The target is a bacterial protein of the chlorite dismutase family. Its binding site comprises strands near both ends of the chain and a largely hydrophobic surface of helices and further strands. The starting design is a 65-residue minibinder that pairs its first two strands with those near the target's ends. All structures and outcomes here are computed, not measured.

Target sequence: MTMIGRTYSSGREPNLEEWLLNKPLQNALNPDFPWAIWYPLRRNPEFYRLEHRERGRILGEHAMLGRSYAADGHASDIRLACFGLDTNDNEFVIGLVGPDLYPLSRLIQDMRSTEQTTKYIESLGPFFIGKVRQRFATCF

Starting binder: MRRRIRYLDVLIVNFGRRLTDDEVGEAIARRLESVPPDEPWVPVVFDLPDGPTLIVLMVVRESNN

Structure prediction before any mutation:
């Protein structure tokens, strides 16, 4: 199974290169984060018909939960947009990385109770769970 | 003049089984054949002893907007 995605901006980030390149690379290559969970998702179309305020509120709830886990050092993310290139018609691919598997699993479970997940996720998964086996330096 | 923005294109491949070290090397080399030699890319390999190997290939790209 193959998934394809690209780092993306919501338009609110003050430093685009930090957000699109440096932070995702740092998260993927951080020696303190050997655990990873990778999964695709698709929102249902109803989400995109919501008013901007309502969409922002729903995304804010989800983001606050993720920020809490990140602030405690339990989880960081790599967020990729598929831009219609995913053959399974997924919209996003998420990589969650961290020092231990349990907090990553807990974060996923906690996110299932958010309004986005309960009302506006059409498909979630499959989940790929692993521990880093090898990291390569820069390849040409 | 134009602002250059760097980002990642990421290919994630689940092999459905655990690969040996030699198979990992061959899988990465095969995919490298389709990447221009001057584009930086970084592979990361994930698995567990009884689980499938996942290879995450991150390619550094540049946009002129």
């Amino acid at each position: 199974m193959t998934m394809i995605g690209r780092t993306y901006s919501s338009g609110r980030e003050p430093n685009l290169e930090e957000w699109l390149l440096n932070k995702p690379l740092q998260n993927a290559l951080n020696p303190d984060f050997p655990w990873a969970i990778w999964y695709p998702l698709r929102r249902n179309p109803e989400f995109y018909r919501l008013e901007h305020r309502e969409r922002g509120r729903i995304l804010g709830e989800h983001a606050m939960l993720g920020r809490s886990y990140a602030a405690d050092g339990h989880a960081s993310d790599i967020r990729l947009a598929c831009f219609g290139l995913d053959t399974n018609d997924n919209e996003f691919v998420i990589g969650l990385v961290g020092p231990d598997l349990y907090p990553l699993s807990r974060l996923i479970q906690d996110m299932r109770s958010t309004e986005q997940t309960t009302k506006y996720i059409e498909s979630l998964g499959p989940f790929f769970i692993g521990k880093v086996r090898q990291r390569f330096a820069t390849c040409f | 003049m134009r602002r250059r923005i760097r980002y990642l294109d990421v290919l994630i491949v689940n092999f459905g089984r655990r690969l040996t070290d030699d198979e990992v090397g061959e899988a990465i080399a095969r995919r490298l054949e389709s990447v221009p030699p001057d584009e930086p890319w970084v592979p990361v390999v994930f698995d567990l002893p009884d689980g499938p190997t996942l290879i995450v290939l991150m390619v550094v790209r540049e946009s002129n907007n």

Each candidate is made from, and compared with, the best design so far, called the reference. Mutations are always in the binder, and target residues are marked as such.

The first candidate has isoleucine in place of Arg18, phenylalanine in place of Leu19 and valine in place of Ile28. In a loop, Arg18 lies near the like-charged target Arg133, to which Leu19's backbone hydrogen-bonds; helical Ile28 touches target Phe136. The thing to know about these mutations is that they weaken the predicted interaction. The charge repulsion disappears and the other two contacts persist, so the interface does not explain the loss.

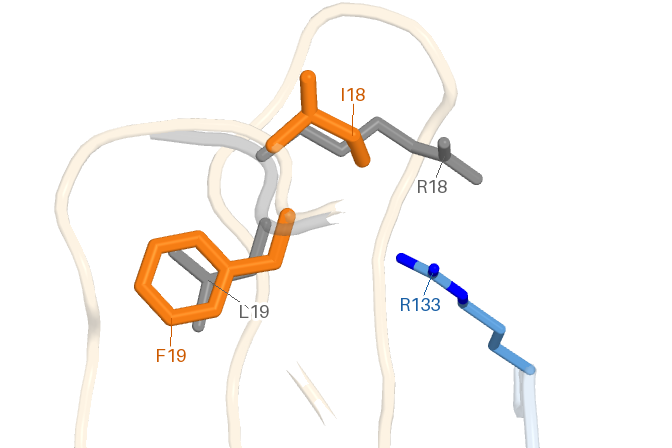
Phenylalanine in place of Leu19 and isoleucine in place of Arg18 near target Arg133, with old side chains gray, new ones orange and target residues blue. Each close-up shows one of several predicted models, with close polar atoms joined by dashes; the text goes by what most predictions agree on, which may be fewer bonds.

Next come isoleucine in place of Val13, proline in place of Asp47 and threonine in place of Val60. Val13 grazes the target's amino terminus, Val60 meets target Leu21, and second-strand Asp47 pairs its backbone with target Lys131 while salt-bridging target Arg133. With these mutations, the modelled binder appears to bind far less tightly. Both bonds at position 47 vanish. Proline, lacking an amide hydrogen and a charge, is the likeliest cause.

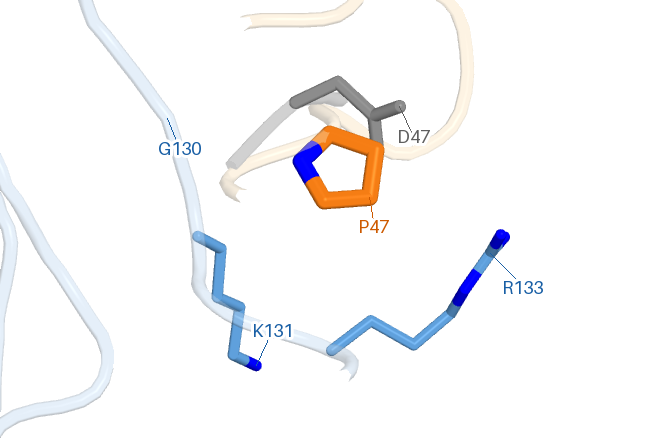
Proline in place of Asp47, beside target Gly130, Lys131 and Arg133.

Consider aspartate in place of Arg6, glutamate in place of Asp21 and glycine in place of Val56. Binder Arg6 and Asp21 form salt bridges with target Glu17 and Arg133 respectively, and third-strand Val56 rests against target Trp38. Predicted target engagement is reduced relative to the reference. Both bridges and the tryptophan contact are lost, and any of these could matter.

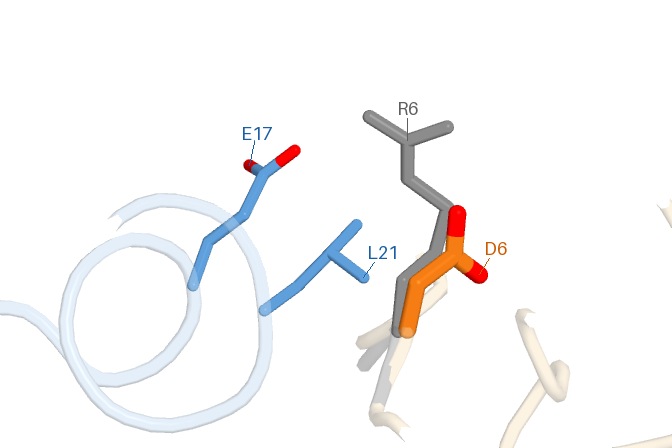
Aspartate in place of binder Arg6, with target Glu17 and Leu21.

Another candidate has arginine in place of Leu11, glutamate in place of Val13 and glutamate in place of Asp47. Leu11 lies against target Thr2 and Ile4, Val13 brushes target Met1 and Thr2, and Asp47 bonds to target Lys131 and Arg133. If these are introduced, the computed verdict is improvement, and this becomes the reference. The mutated positions keep their contacts, while binder Val42 gains target Phe140, binder Leu48 gains target Ile129 and Gly130, and binder Arg18 no longer crowds target Arg133. The benefit may therefore be indirect.

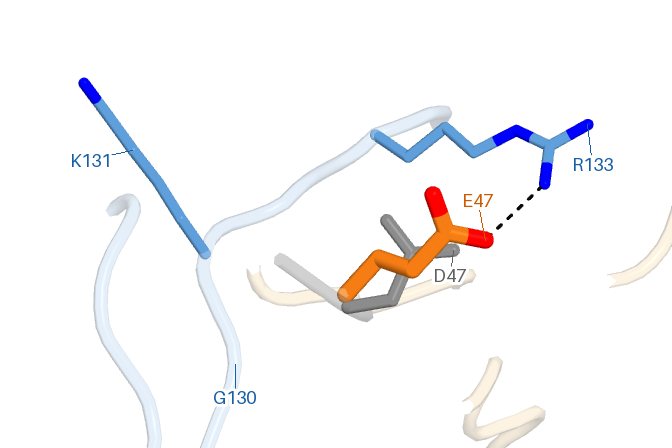
Glutamate in place of Asp47, with target Gly130, Lys131 and Arg133.

Now take arginine in place of Leu8, asparagine in place of Leu19 and methionine in place of Leu54. Leu8 nestles against the target's helical Leu21, Pro24 and Leu25; Leu19 bonds to target Arg133; Leu54 touches target Phe128 and Ile129. This variant loses much predicted affinity. Arg8 hydrogen-bonds to the backbone of target Leu21 but leaves target Pro24, Asn19 keeps its bond, and Met54 trades target Ile129 for Trp38. Placing a charge among leucines is plausibly costly.

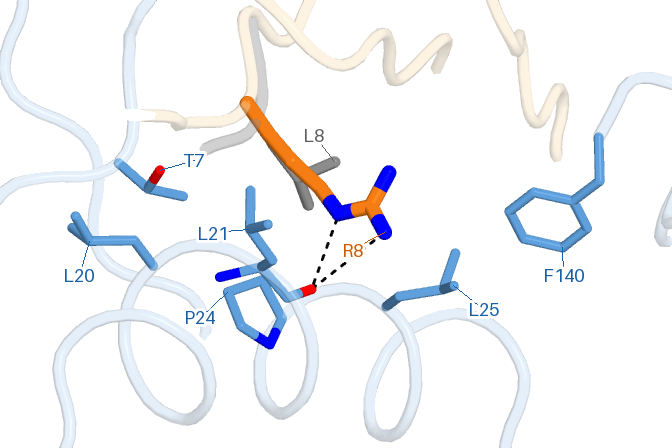
Arginine in place of Leu8, near target Thr7, Leu21, Pro24 and Leu25.

The next mutations are alanine in place of Val10, asparagine in place of Phe46 and aspartate in place of Glu47. Val10 touches target Leu80, Phe46 covers target Ala36 and Gly130 through Val132, and Glu47 bridges to target Arg133. According to the structural model, the combination decreases binding. The target Leu80 contact and the bridge survive, but Asn46 leaves target Ala36 and Lys131 while gaining Phe128. A small amide probably covers this surface less well than an aromatic ring.

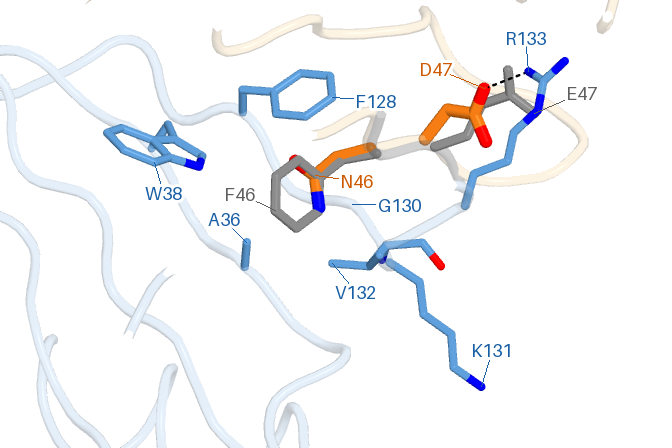
Asparagine in place of Phe46 and aspartate in place of Glu47, with target Ala36, Phe128 and Gly130 through Arg133.

Consider leucine in place of Tyr7, lysine in place of Asp21 and isoleucine in place of Val45. Tyr7 contacts target Arg6 and Leu20, Asp21 bridges to target Arg133, and Val45 pairs with target Arg133 and Gln134. The point to note is that they leave the predicted interaction about the same. Leu7 preserves the packing, and Ile45 also reaches target Phe136. Position 21 loses its bridge, which seems either dispensable or compensated.

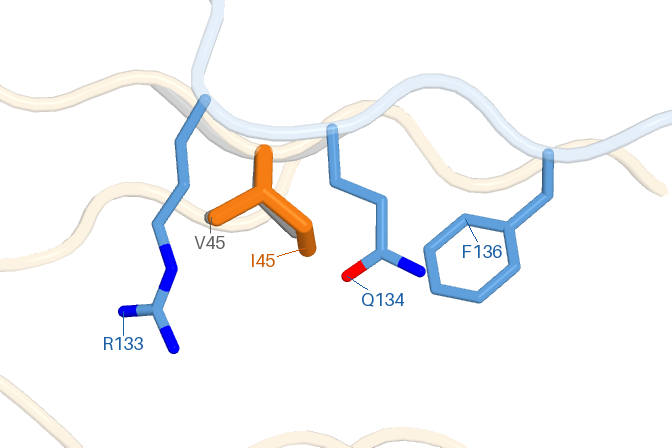
Isoleucine in place of Val45, with target Arg133, Gln134 and Phe136.

A related candidate has glutamate in place of Tyr7, methionine in place of Pro40 and tyrosine in place of Val45. Tyr7 and Val45 sit as just described, and Pro40 touches target Phe140. With these, the binder is expected to bind much less tightly. Glu7 gains a salt bridge to target Arg6, and Tyr45 hydrogen-bonds to target Arg133, which loses its bond to binder Leu19. The bulky tyrosine may disturb that arrangement.

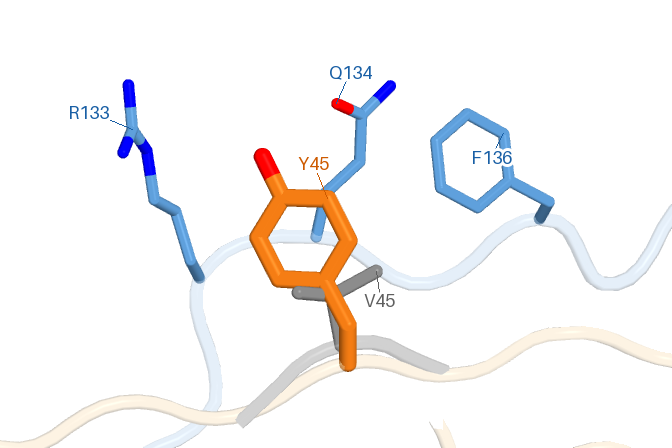
Tyrosine in place of Val45, with target Arg133, Gln134 and Phe136.

Next are leucine in place of Arg11, proline in place of Asn14 and aspartate in place of Glu47. Arg11 contacts target Thr2 and Ile4, Asn14 pairs with target Met1, and Glu47 bridges to target Arg133. Computed engagement is comparable to the reference, which is retained. Leu11 keeps the packing and Asp47 the bridge. Pro14 loses the backbone bond but lies against target Met1, suggesting that the end of this strand pairing is forgiving.

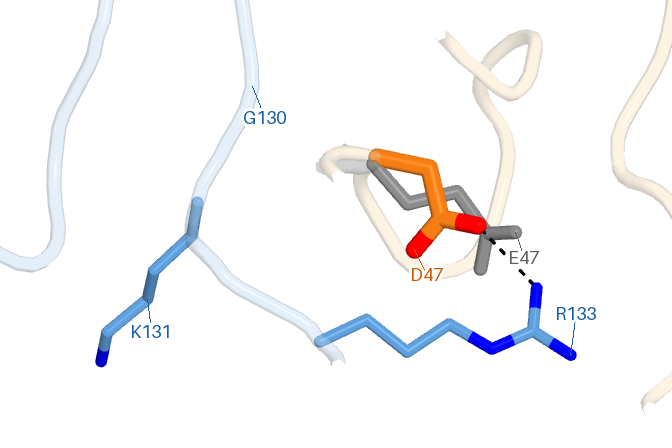
Aspartate in place of Glu47, with target Gly130, Lys131 and Arg133.

Take lysine in place of Arg6, lysine in place of Glu13 and phenylalanine in place of Val56. Binder Arg6 bridges to target Glu17, Glu13 skims target Met1 and Thr2, and Val56 meets target Trp38. If these are made, the predicted verdict is impairment. Phe56 adds target Ala28, but Lys6 does not form the bridge. Lysine's shorter reach or crowding by the new ring could be responsible.

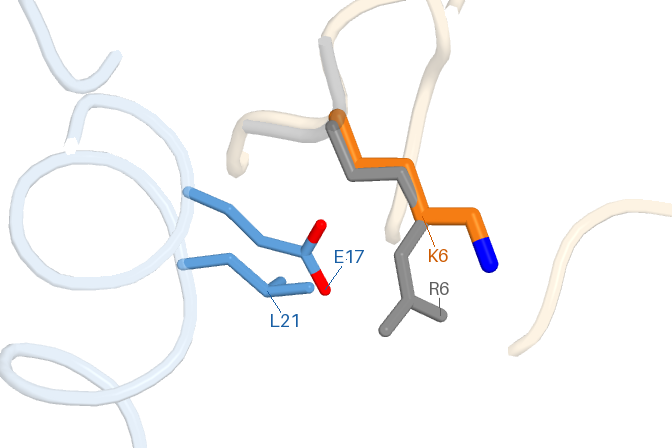
Lysine in place of binder Arg6, with target Glu17 and Leu21.

Another candidate carries aspartate in place of Asn14, threonine in place of Leu19 and isoleucine in place of Val45. Asn14 bonds through its backbone to target Met1, and the other two to target Arg133. The variant suffers a large loss of predicted affinity. Those bonds persist and Thr19 adds another to target Arg133, so the contacts offer no explanation. Since Ile45 was tolerated earlier, suspicion falls on the new charge at 14 or the missing leucine at 19.

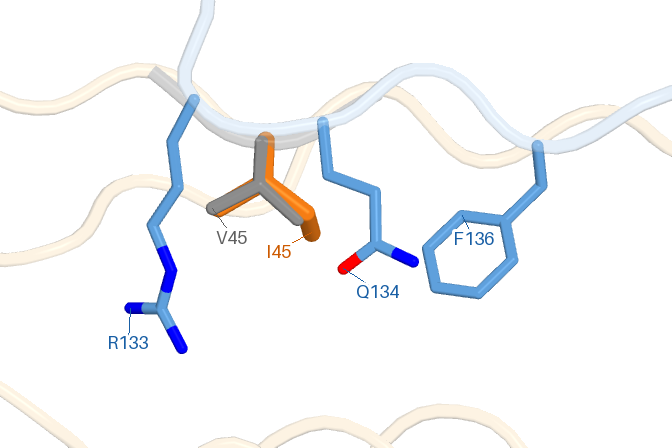
Isoleucine in place of Val45, beside target Arg133, Gln134 and Phe136.

Now come valine in place of Asp9, lysine in place of Pro40 and valine in place of Pro43. Asp9 scarcely reaches target Gly5 and Arg6, and the second-strand prolines touch target Phe140 and Phe136 respectively. According to the model, these mutations increase binding, and all are carried forward. Val9 meets target Ile4, Lys40 hydrogen-bonds to the backbone of target Cys139, and Val43 pairs with target Phe136. Removing the prolines supplies amide hydrogens and probably makes the strand more regular.

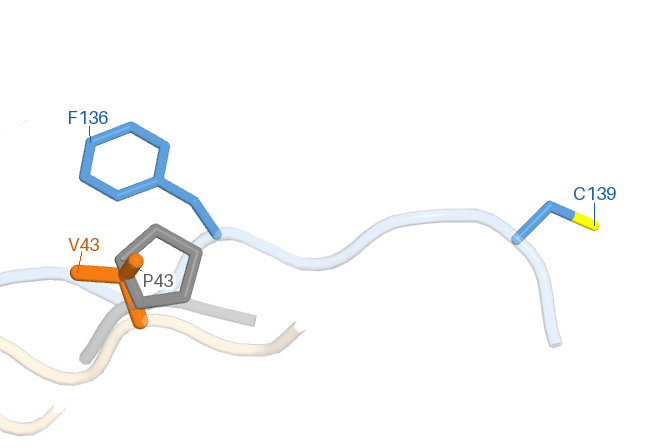
Valine in place of Pro43, with target Phe136 and Cys139.

This reference receives glycine in place of Val10, tyrosine in place of Lys40 and methionine in place of Val43. The old residues touch target Leu80, Phe140 and Phe136 respectively. What matters is that the set weakens the predicted interaction. Met43 keeps its contacts, Tyr40 exchanges the bond to target Cys139 for wider packing, and Gly10 loses target Leu80. Glycine may both leave a gap and loosen the strand.

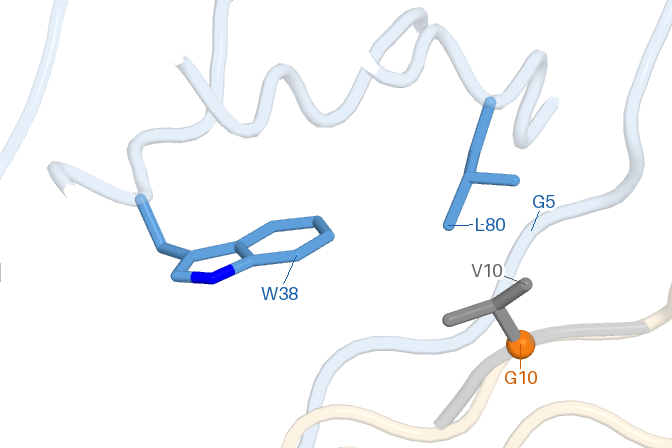
Glycine in place of Val10, with target Gly5, Trp38 and Leu80.

Consider asparagine in place of Arg3, tyrosine in place of Ile12 and aspartate in place of Glu13. Arg3 has no lasting contact, Ile12 lies against target Met3 and Trp38, and Glu13 grazes target Thr2. With these, the modelled binder appears to bind less tightly. Tyr12 keeps the same partners and Asp13 hydrogen-bonds to target Thr2, but binder Asn14 leaves target Phe128. Tyrosine may be too large here, although the contacts are inconclusive.

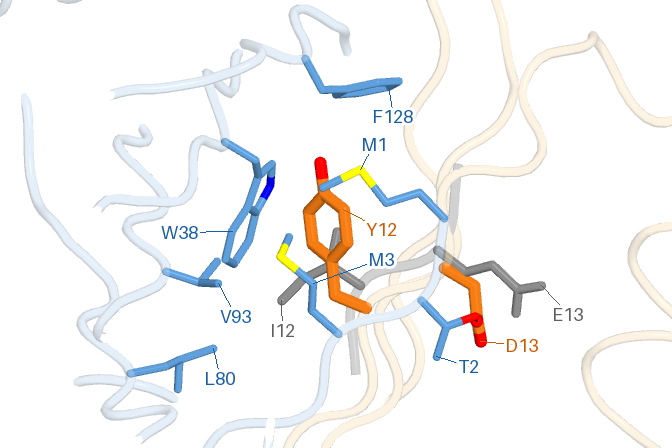
Tyrosine in place of Ile12 and aspartate in place of Glu13, near target Thr2, Met3 and Trp38.

Next are glutamine in place of Arg3, aspartate in place of Leu19 and arginine in place of Trp41. Arg3 is unengaged, Leu19 bonds to target Arg133, and Trp41 spreads over target Phe136, Ala137 and Thr138. Predicted engagement is sharply reduced. Arg41 retains backbone bonds to target Thr138 but none of the ring's packing, and Asp19 loses steady contact. Both losses probably contribute.

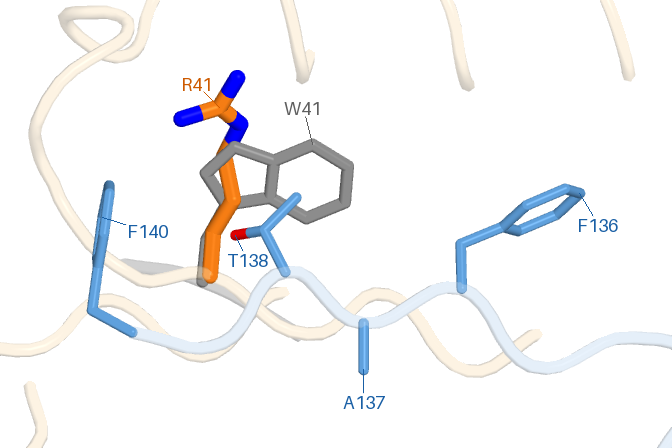
Arginine in place of Trp41, with target Phe136, Ala137, Thr138 and Phe140.

Another candidate has phenylalanine in place of Ile5, serine in place of Glu39 and isoleucine in place of Pro49. Ile5 brushes target Leu20, Glu39 brushes target Thr138, and loop residue Pro49 has no stable partner. If these are introduced, the computed verdict is improvement, giving a new reference. Phe5 lies against target Leu16 and Leu20, Ser39 changes little, and Ile49 contacts target Trp35 while pairing with target Ile129. Added hydrophobic burial and longer backbone pairing are likely reasons.

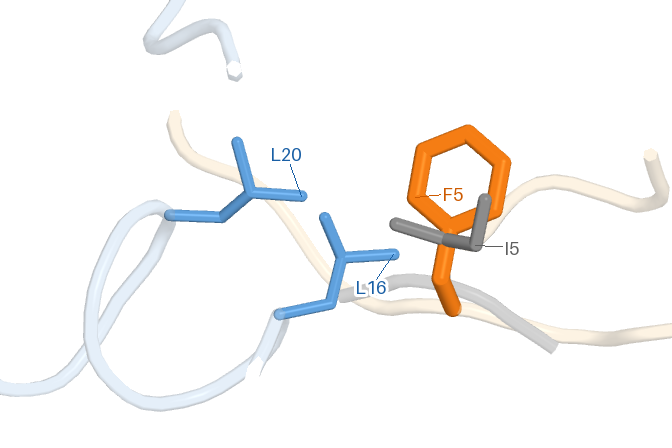
Phenylalanine in place of Ile5, with target Leu16 and Leu20.

Take proline in place of Arg11, asparagine in place of Val43 and arginine in place of Glu47. Arg11 touches target Thr2, while Val43 and Glu47 pair with target Phe136 and Lys131. This variant loses a great deal of predicted affinity. Both pairings remain, but Pro11 only skims the target and Arg47 lies against target Arg133, which loses a hydrogen bond to binder Thr53. Charge repulsion and poorer strand formers may combine.

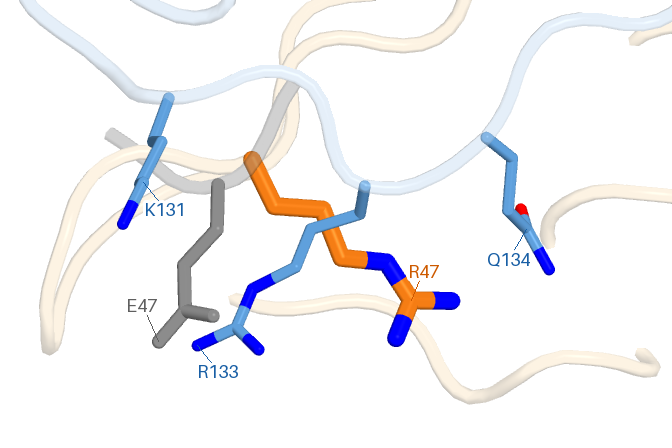
Arginine in place of Glu47, with target Lys131, Arg133 and Gln134.

Now consider arginine in place of Leu8, threonine in place of Val44 and glutamate in place of Thr53. Leu8 contacts target Leu21, Pro24 and Leu25, Val44 touches target Ala28, Val132 and Arg135, and Thr53 bonds to target Arg133. According to the model, binding decreases greatly. Glu53 gains a salt bridge to target Arg133, but Arg8 leaves target Pro24 and Leu25, Thr44 leaves target Ala28, and binder Phe5 loses its packing. This second large loss with Arg8 suggests that the helical surface suits a nonpolar partner.

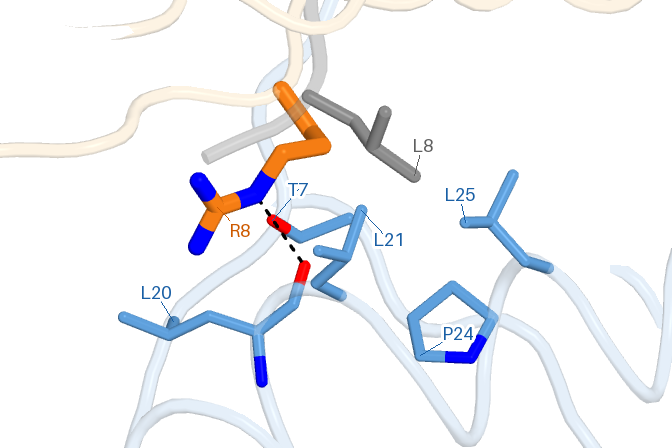
Arginine in place of Leu8, with target Thr7, Leu20, Leu21, Pro24 and Leu25.

The best design overall, predicted to bind far better than the start and with a confidently modelled interface, carries Phe5, Val9, Arg11, Glu13, Ser39, Lys40, Val43, Glu47 and Ile49.

Final binder: MRRRFRYLVVRIENFGRRLTDDEVGEAIARRLESVPPDSKWVVVVFELIDGPTLIVLMVVRESNN

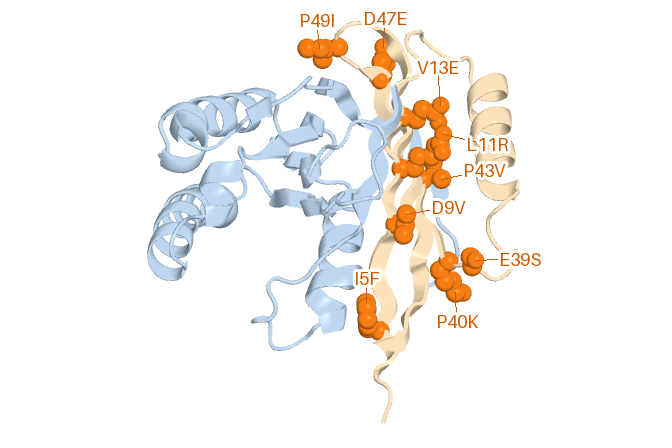
The final complex, with the target pale blue, the binder pale orange and side chains that differ from the start as orange spheres.

Against this target, the predictions favor two runs of backbone pairing: binder positions 8, 10, 12 and 14 along target Met1 to Thr7, and positions 41, 43, 45, 47 and 49 along target Ile129 to Thr138. Because mutations came in groups, individual side-chain preferences are inferences. The favored binder has phenylalanine at 5 and leucine at 8 against the target's helical leucines, branched aliphatic residues at 10, 12, 43, 44, 45, 49 and 56, and aromatic rings at 41 and 46. It places arginine at 6 opposite target Glu17 and an acid at 47 near target Arg133. It also keeps Leu19, whose every replacement accompanies a predicted loss.

The predictions argue against arginine at 8, 41 or 47, tyrosine at 12 or 45, and glycine or proline in the middle of a strand. An extra hydrogen bond or salt bridge is not expected to make up for disturbed pairing or lost hydrophobic packing.